# A minibinder on a basic face of an archaeal Nmd3 protein

Let's begin with the surface the binder covers. It is mostly helical, with a strand and a loop alongside, and it is rich in lysine and arginine, with exposed leucines among the positive charges. It belongs to our target, an Nmd3 N-terminal domain-containing protein from a Candidatus Woesearchaeota archaeon, possibly just one domain of it.

Here is the target: MQKQKHAKYYEGILQLRNPTKEIISFVRKKIEKSRTNIAKEIRLKNGIDLYLSSQRFTRQLGLLLQKRFPGILITSRKLHTISKKTGKRLYRVTVLFKYLPIKLGKQITFKGMKLTVVQIERNTIIAKELSGKKHKIKLKELADLILP

And here is the starting design, an acidic minibinder of 76 residues: QEADIEDLREELEDQLDALEQLAVINPNSKSARAYLESFRAAAAKANDEEELEALIEELDEFIDLLFDDFEDDEDQ

This is the structural model for those sequences.
């Protein structure tokens, strides 16, 4: 028999920022169909924090969000405890997903330049001037300009 | 009580999608791409609940290992 974890137990925090109704619905459906419990839910002005019982599920859900929706995924982890019996490290993970409606072909203004997004990579985009000159821009730089 | 085979296939596809996304965001991870192809082949051959559950657990562990290799920076 598998030991049950208490209702307030969590290993991960999924942080959604500027989520659409579609993003929230997607997240809740995935959690509902999983064995993961929501230990705590904190509503913020521009987002929601979900404290989830599974670290693995929290990380996987973040990757699914980034694959499905345009946005920035930021993952960090912090050592929570070390098992005195086995020496195994137990981590608590924080997964932030900032909705950022940037897609291929979108025109943006960056540092006074009008650019067209031609490629989206890990944490950068490649955007092109009308002249054809390409710029490699970190998504963090765009998030500061687009999201108030 | 028992997980429906279709629910298990959906969970497996979600894991494969997560692994694929991990390979996209870390282009130097040739292991992620190589193993993705192997896991997709195994998923196509799995026919029952026991095989699907075993694959899901194996994928969970593999993705976990890749996250350990990928997340070497922490904001303290």

Every complex we look at is a model, and every binding outcome is a prediction drawn from it, not a measurement.

The binder's first helix sets Glu10, Asp14 and Glu20 against the target's Lys30, Lys33 and Lys67. Its third helix sets Asp64 and Asp68 against the target's Arg56, Arg59 and Arg77. Between these salt bridges, binder residues Ala18, Gln21, Leu22 and Phe67 gather around the target's Leu63.

A script picks the swaps, all in the binder. We compare each mutant with the incumbent, the best design so far.

## Glu10Pro + Glu74Gln

Together, Glu10Pro and Glu74Gln are predicted to weaken binding. In the starting design, Glu10 forms salt bridges with the target's Lys30 and Lys33, while Glu74, in the binder's tail, only grazes the target's Arg77. The mutant has no reliable pose. Proline removes a charge and tends to disrupt helices, so it is the natural suspect, but we cannot separate the two swaps.

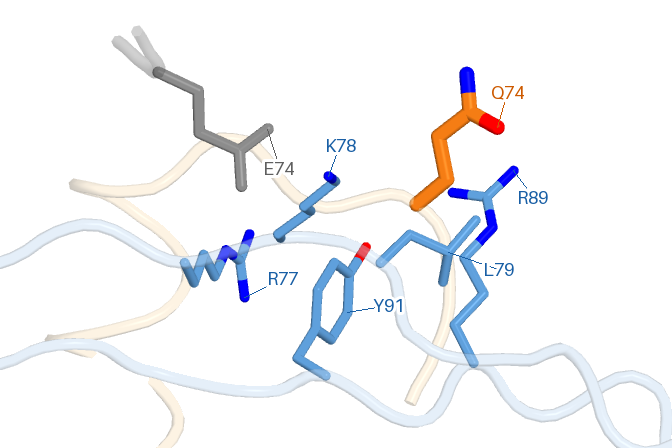
Glu74Gln overlaid on the earlier pose near target Arg77 and Lys78, with the old side chain gray, the new one orange and target residues blue. Only one of the repeated predictions is pictured each time, with dashes for its possible hydrogen bonds; the description keeps to bonds found in a majority of the models.

## Ile63Ala

Ile63Ala also ranks lower. This isoleucine, on the binder's third helix, hardly touches the target's Gln60, yet with alanine the model cannot place the binder confidently. So faint a contact explains little; perhaps the larger side chain helps hold the binder's helices together.

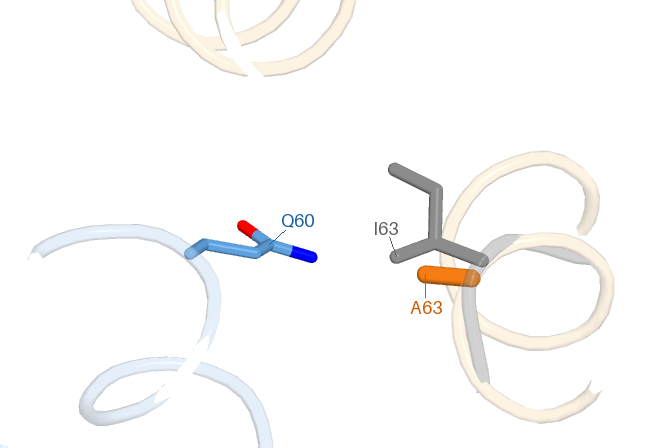
Ile63Ala overlaid on the earlier pose, beside target Gln60.

## Ile25Asp

For Ile25Asp, the predicted effect is negative. At the end of the first helix, Ile25 rests against the target's Arg122 and makes a backbone hydrogen bond to it. An acid beside an arginine sounds attractive, but no dependable pose emerges. The site may value a nonpolar side chain more than an extra charge.

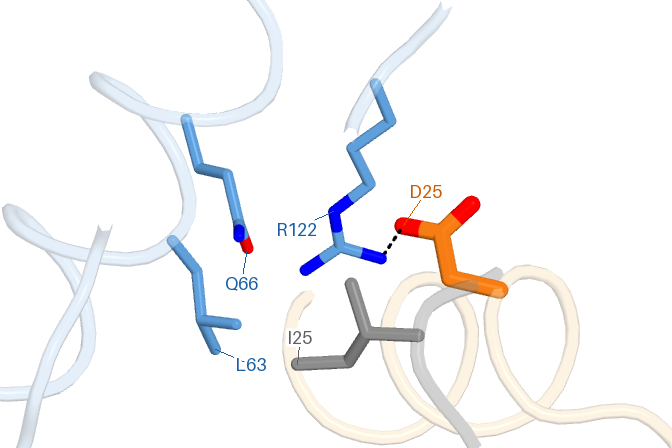
Ile25Asp with target Leu63, Gln66 and Arg122.

## Asp64Ser

With Asp64Ser, predicted affinity is lower. Asp64 reaches from the third helix to form salt bridges with the target's Arg56 and Arg59. Serine can hydrogen-bond but has no charge to offer them, which plausibly explains why the pose becomes uncertain.

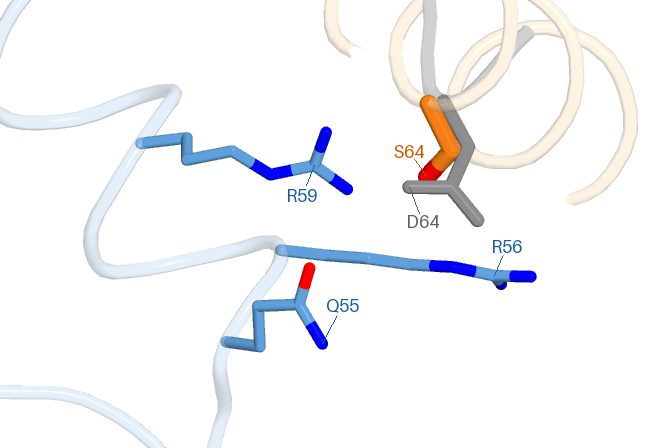
Asp64Ser overlaid on the earlier pose, near target Arg56 and Arg59.

## Glu20Arg

Glu20Arg is predicted to weaken binding. Glu20, on the first helix, pairs with the target's Lys67. Reversing its charge would turn that attraction into repulsion, and the model finds no convincing arrangement for the complex.

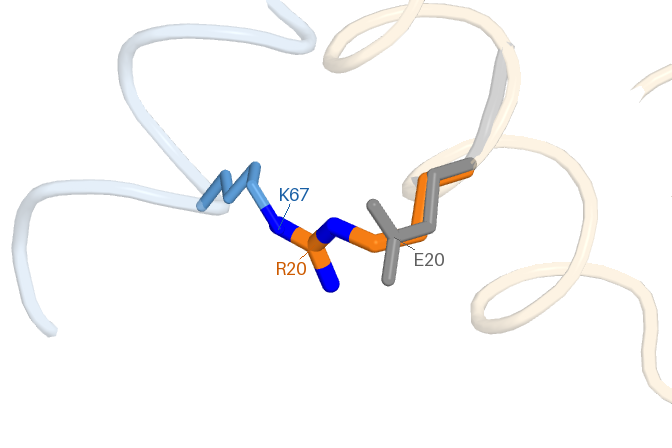
Glu20Arg overlaid on the earlier pose, facing target Lys67.

## Glu61Ala

Glu61Ala leaves predicted binding essentially unchanged. Glu61, on the third helix, only brushes the target's Arg56, and alanine makes no lasting contact. Evidently an acid at the margin can be spared. With nothing gained, we keep the starting design.

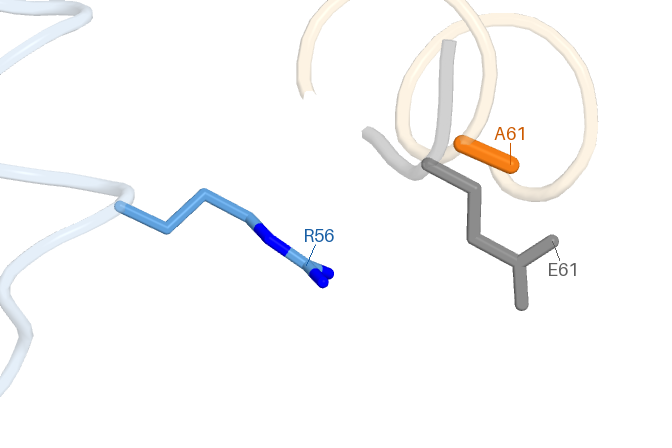
Glu61Ala beside target Arg56.

## Leu22Met

Predicted binding is weaker with Leu22Met. Leu22 sits on the first helix against the target's Leu63, and the methionine mutant has no trustworthy pose. Both side chains are hydrophobic, so shape may be the issue: a flexible, unbranched chain need not fill the space as leucine does.

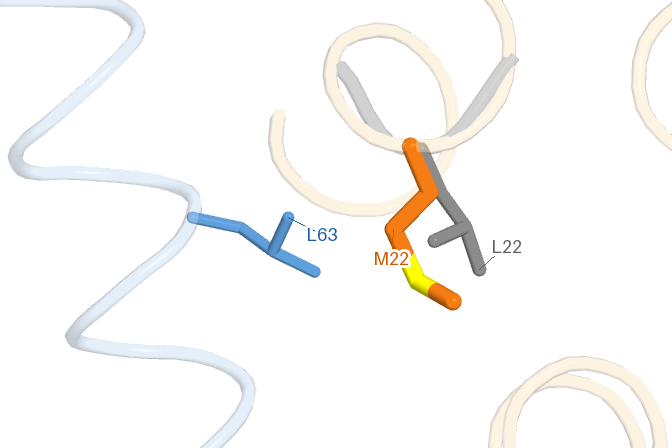
Leu22Met overlaid on the earlier pose, next to target Leu63.

## Gln21Val

Gln21Val is predicted to strengthen binding. Glutamine at this first-helix position lies against the target's Leu63, Gln66 and Lys67 and hydrogen-bonds to Gln66. Valine gives up the hydrogen bond, keeps those neighbors and adds the target's Arg122. A compact nonpolar group seems to suit a surface made of leucine and the carbon stems of polar side chains.

Elsewhere, the binder's Asp17 gains a salt bridge to the target's Lys67, and its Glu71 and Glu74 pick up contacts with the target's Ser76. This mutant becomes the incumbent.

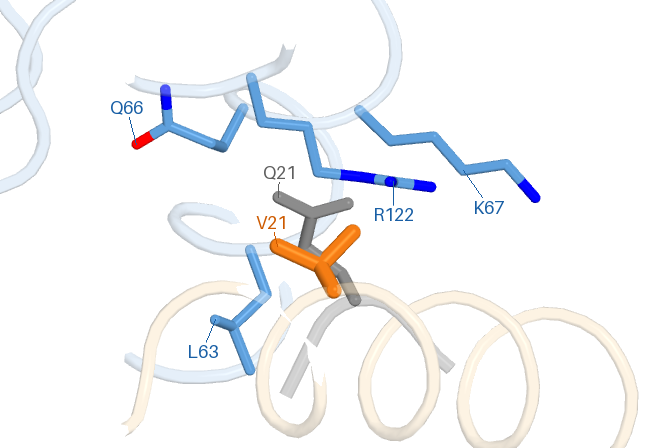
Gln21Val among target Leu63, Gln66, Lys67 and Arg122.

## Glu71Asp

Glu71Asp ranks lower than the new incumbent. Glu71, in the tail, forms a salt bridge with the target's Arg59 and lies against Thr75 and Ser76. Here the shorter aspartate merely skims the target's Arg122, and the binder's Glu74 loses its hydrogen bonds to the target's Ser76 and Arg77. The cost may come from this rearrangement of the tail, since the charge is unchanged.

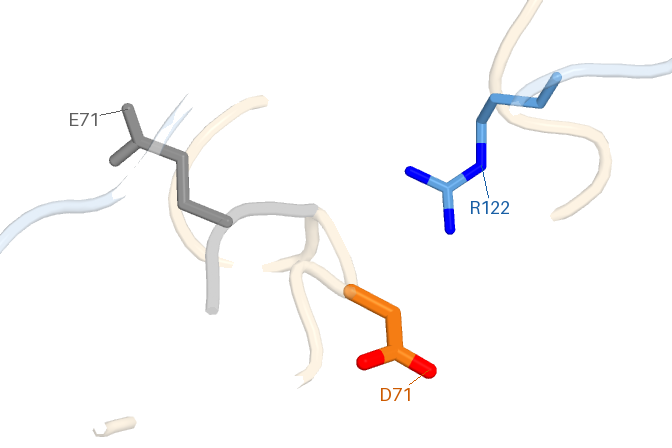
Glu71Asp near target Arg122, with the old binder overlaid on the new pose.

## Asp17Ser + Phe67Ile

The predicted effect of Asp17Ser + Phe67Ile is strongly negative. In the incumbent, Asp17 pairs with the target's Lys67, while Phe67, on the third helix, covers the target's Arg59, Leu63 and Thr75. The mutant lacks both the acid and the broad aromatic ring, and its placement is unresolved. Either loss could be responsible, or both.

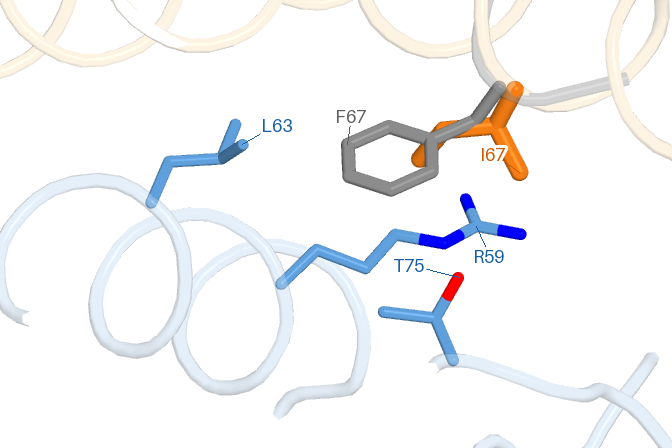
Phe67Ile overlaid on the earlier pose, with target Arg59, Leu63 and Thr75.

## Leu16Val

Leu16Val ranks far lower. Leu16 has no persistent contact with the target, so the interface does not tell us why the mutant lacks a credible pose. Valine is smaller and less comfortable in a helix, and it may disturb the first helix or its packing within the binder.

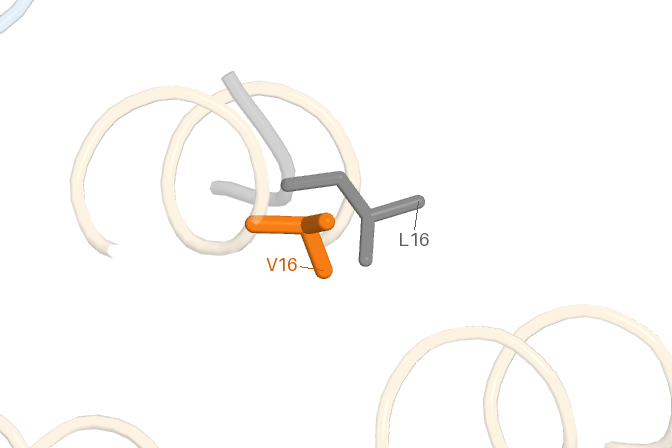
Leu16Val, with no target residue close enough to be drawn.

## Asp72Pro + Glu74Met

With Asp72Pro + Glu74Met, predicted affinity is lower. In the incumbent's tail, both residues make backbone hydrogen bonds with the target's Arg77. Glu74 also hydrogen-bonds to Ser76 and lies along the strand from Ser76 to Lys78.

In the mutant, both shift to the target's Thr75, proline through a backbone hydrogen bond and methionine through packing. The binder also loses the salt bridges from Asp68 to Arg77 and from Glu71 to Arg59, and Val24's contact with Arg122. The tail appears to slip along the strand, though we cannot say which swap moves it.

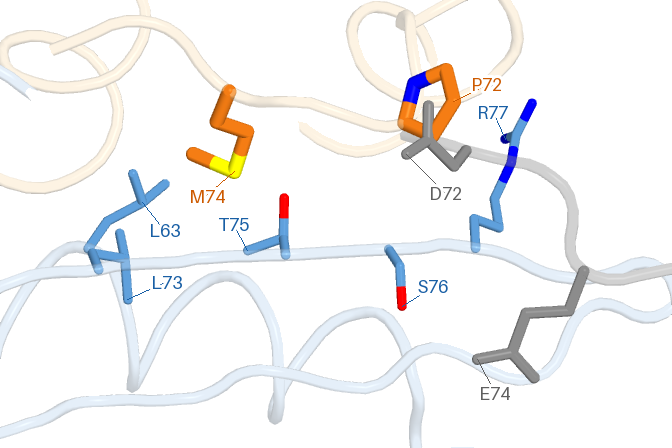
Asp72Pro + Glu74Met near target Thr75, Ser76 and Arg77, with the old binder overlaid on the new pose.

## Ile25Lys

Ile25Lys is predicted to weaken binding sharply. In this incumbent, Ile25 makes only glancing contact with the target's Leu63, Leu73, Arg122 and Asn123. Lysine brings a positive charge toward that arginine, and the pose becomes unreliable. But remember that aspartate also ranked lower here, so the shared problem may be placing any charge in a partly nonpolar spot.

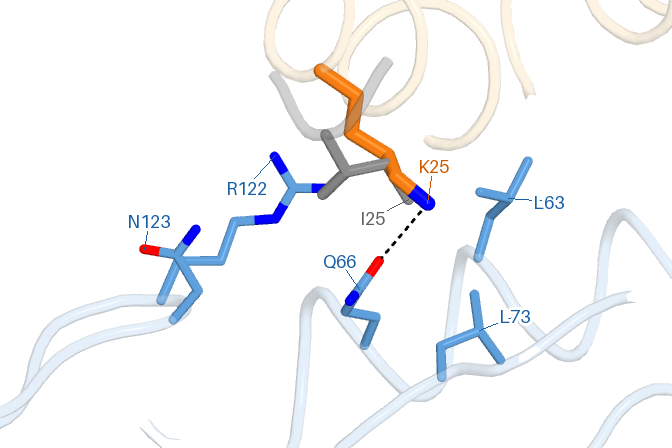
Ile25Lys with target Leu63, Leu73, Arg122 and Asn123.

## Val21Met

Predicted binding is much weaker with Val21Met. Valine nestles among the target's Leu63, Gln66, Lys67 and Arg122, whereas methionine yields no well-defined complex. Valine has now outranked both glutamine and methionine, which suggests that a short, branched shape matters and hydrophobicity alone is not enough.

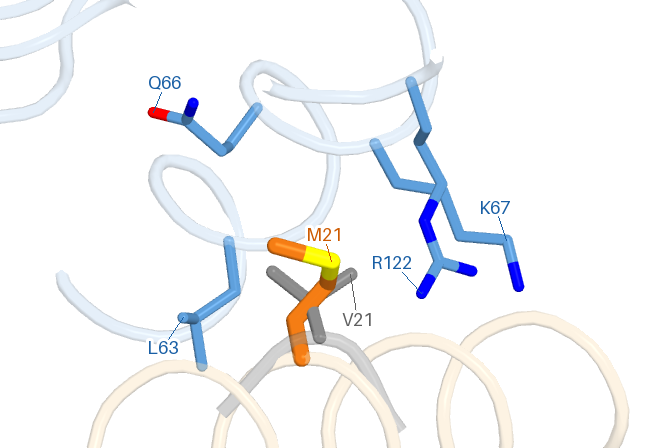
Val21Met among target Leu63, Gln66, Lys67 and Arg122.

## Glu11Lys + Glu71Asp

For Glu11Lys + Glu71Asp, the predicted effect is positive. On the first helix, Glu11 grazes the target's Gln60, and Lys11 is just as faintly in touch with Lys33. In the tail, Asp71 keeps the salt bridge to the target's Arg59 and trades Thr75 and Ser76 for packing against Arg77.

The binder's Glu10 gains a salt bridge to the target's Lys30, and its Asp60 and Ile63 engage Gln60. In exchange, it loses the contacts from Asp17 to Lys67, from Val24 to Arg122, and the hydrogen bond from Glu74 to Ser76.

Glu71Asp alone ranked lower against this same incumbent, so adding Lys11 makes the difference, although its own contact does not explain how. We have not seen Glu11Lys by itself. Both swaps go forward in the new incumbent.

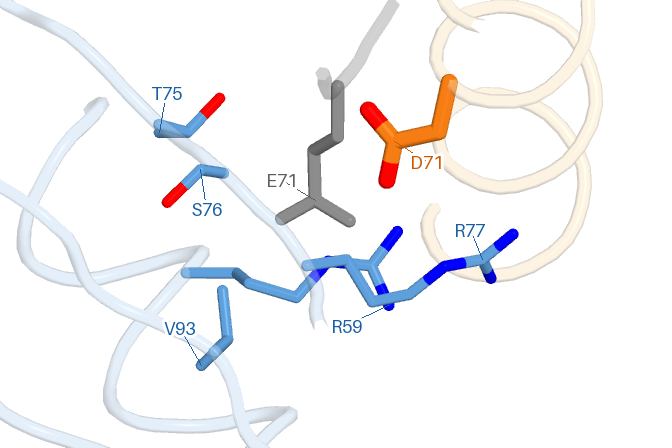
Glu71Asp with target Arg59, Thr75, Ser76 and Arg77.

## Asp14Ser

Asp14Ser brings a large drop in predicted affinity. From the first helix, Asp14 forms a salt bridge with the target's Lys30 and leans on Leu64. With serine, the model cannot settle on a pose. As at position 64, a small neutral group seems a poor substitute for a paired acid.

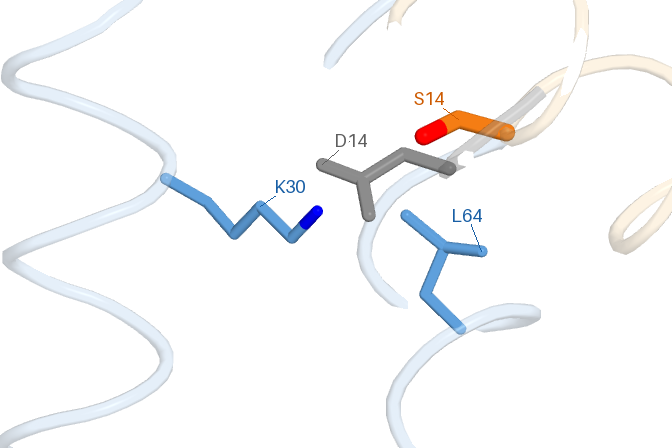
Asp14Ser beside target Lys30 and Leu64.

## Asp60Gly

Asp60Gly is predicted to strengthen binding. Asp60, on the third helix, makes a salt bridge with the target's Arg56 and a hydrogen bond to Gln60, and glycine hardly touches either. But look at what happens nearby: the binder's Glu57 takes over the pairing with Arg56. Its Asp17 also regains the target's Lys67, and Val21 packs against Gln66.

Glycine usually costs helix stability, but here removing a side chain may let the surfaces settle together better. This mutant takes over as incumbent.

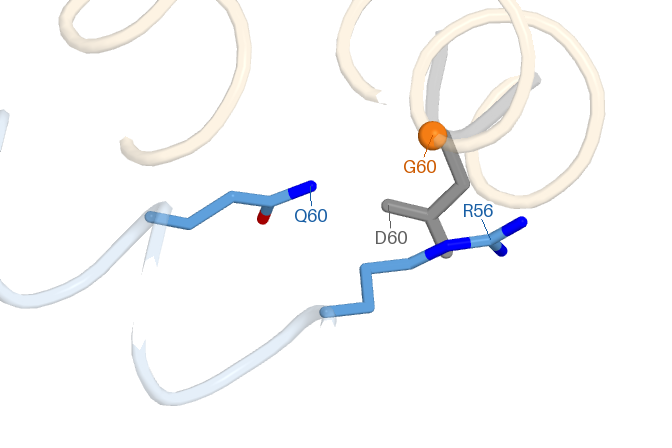
Asp60Gly near target Arg56 and Gln60.

## Glu57Ile

Glu57Ile ranks far lower. The glutamate on the third helix now pairs with the target's Arg56, and isoleucine makes no sustained contact in its place. Although the binder's Asp64 gains a salt bridge to Arg59, Leu22 loses the target's Leu63, Ile63 loses Gln60, and Phe67 loses Thr75. With Asp60 gone, Glu57 may be needed to hold this helix in position.

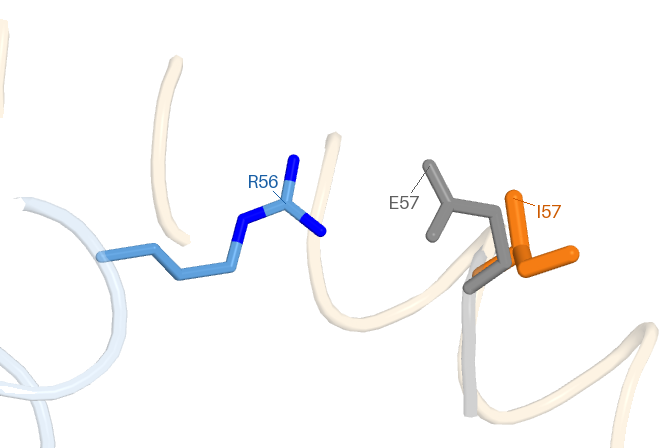
Glu57Ile near target Arg56.

## Asp68Ala

With Asp68Ala, predicted binding is much weaker. Asp68, late in the third helix, bridges the target's Arg59 and Arg77, one on a helix and the other on a strand. Alanine engages neither, and the binder's Val21 loses contact with the target's Gln66. This acid probably anchors the binder across both parts of the site.

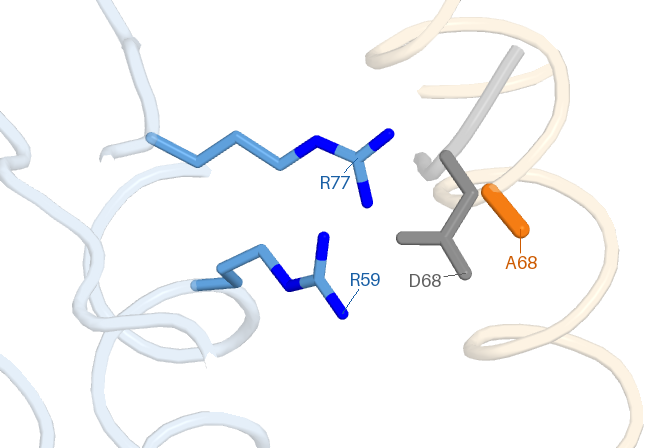
Asp68Ala with target Arg59 and Arg77.

## Glu11Lys + Gln21Val + Asp60Gly + Glu71Asp

These swaps give us the best design overall. Its predicted affinity is far higher than that of the starting design, and its modeled interface is confident.

Here is its sequence: QEADIEDLREKLEDQLDALEVLAVINPNSKSARAYLESFRAAAAKANDEEELEALIEELGEFIDLLFDDFDDDEDQ

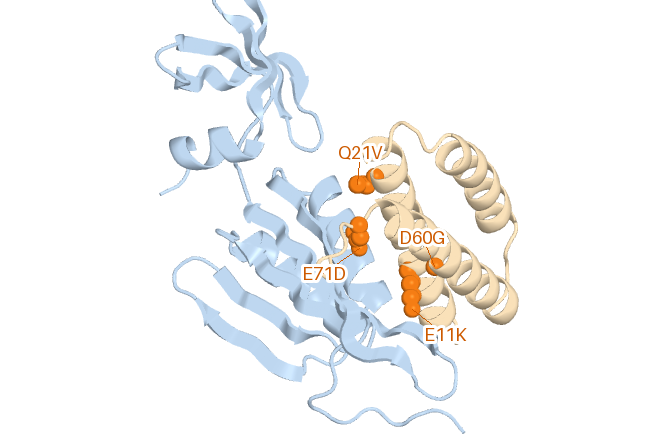
The whole final complex, with the target pale blue, the binder pale orange and the side chains that differ from the start as orange spheres.

So what does this target want? The predictions favor well-placed acids around a closely fitted nonpolar center. On the binder's first helix, Glu10 and Asp14 meet the target's Lys30, with Glu10 also reaching Lys33, while Asp17 and Glu20 meet Lys67. On the third helix, Glu57 and Asp64 take the target's Arg56, and Asp68 spans Arg59 and Arg77. Single swaps support the acids at 14, 20, 57, 64 and 68; those at 10 and 17 were changed only in pairs.

In the center, the target's Leu63 is covered by the binder's Ala18, Val21, Leu22 and Phe67. The models prefer short, branched valine at 21 and leucine at 22, with methionine disfavored at both. They also favor glycine over aspartate at 60, with Glu57 there to meet the arginine, and a tail whose Asp72 and Glu74 hydrogen-bond to the target's strand. Asp71 is favored only in company with Lys11.

The predictions argue against neutralizing or reversing an acid whose salt bridge no neighbor takes over, putting either charge at binder position 25, or shrinking Leu16 or Ile63, however little they touch the target.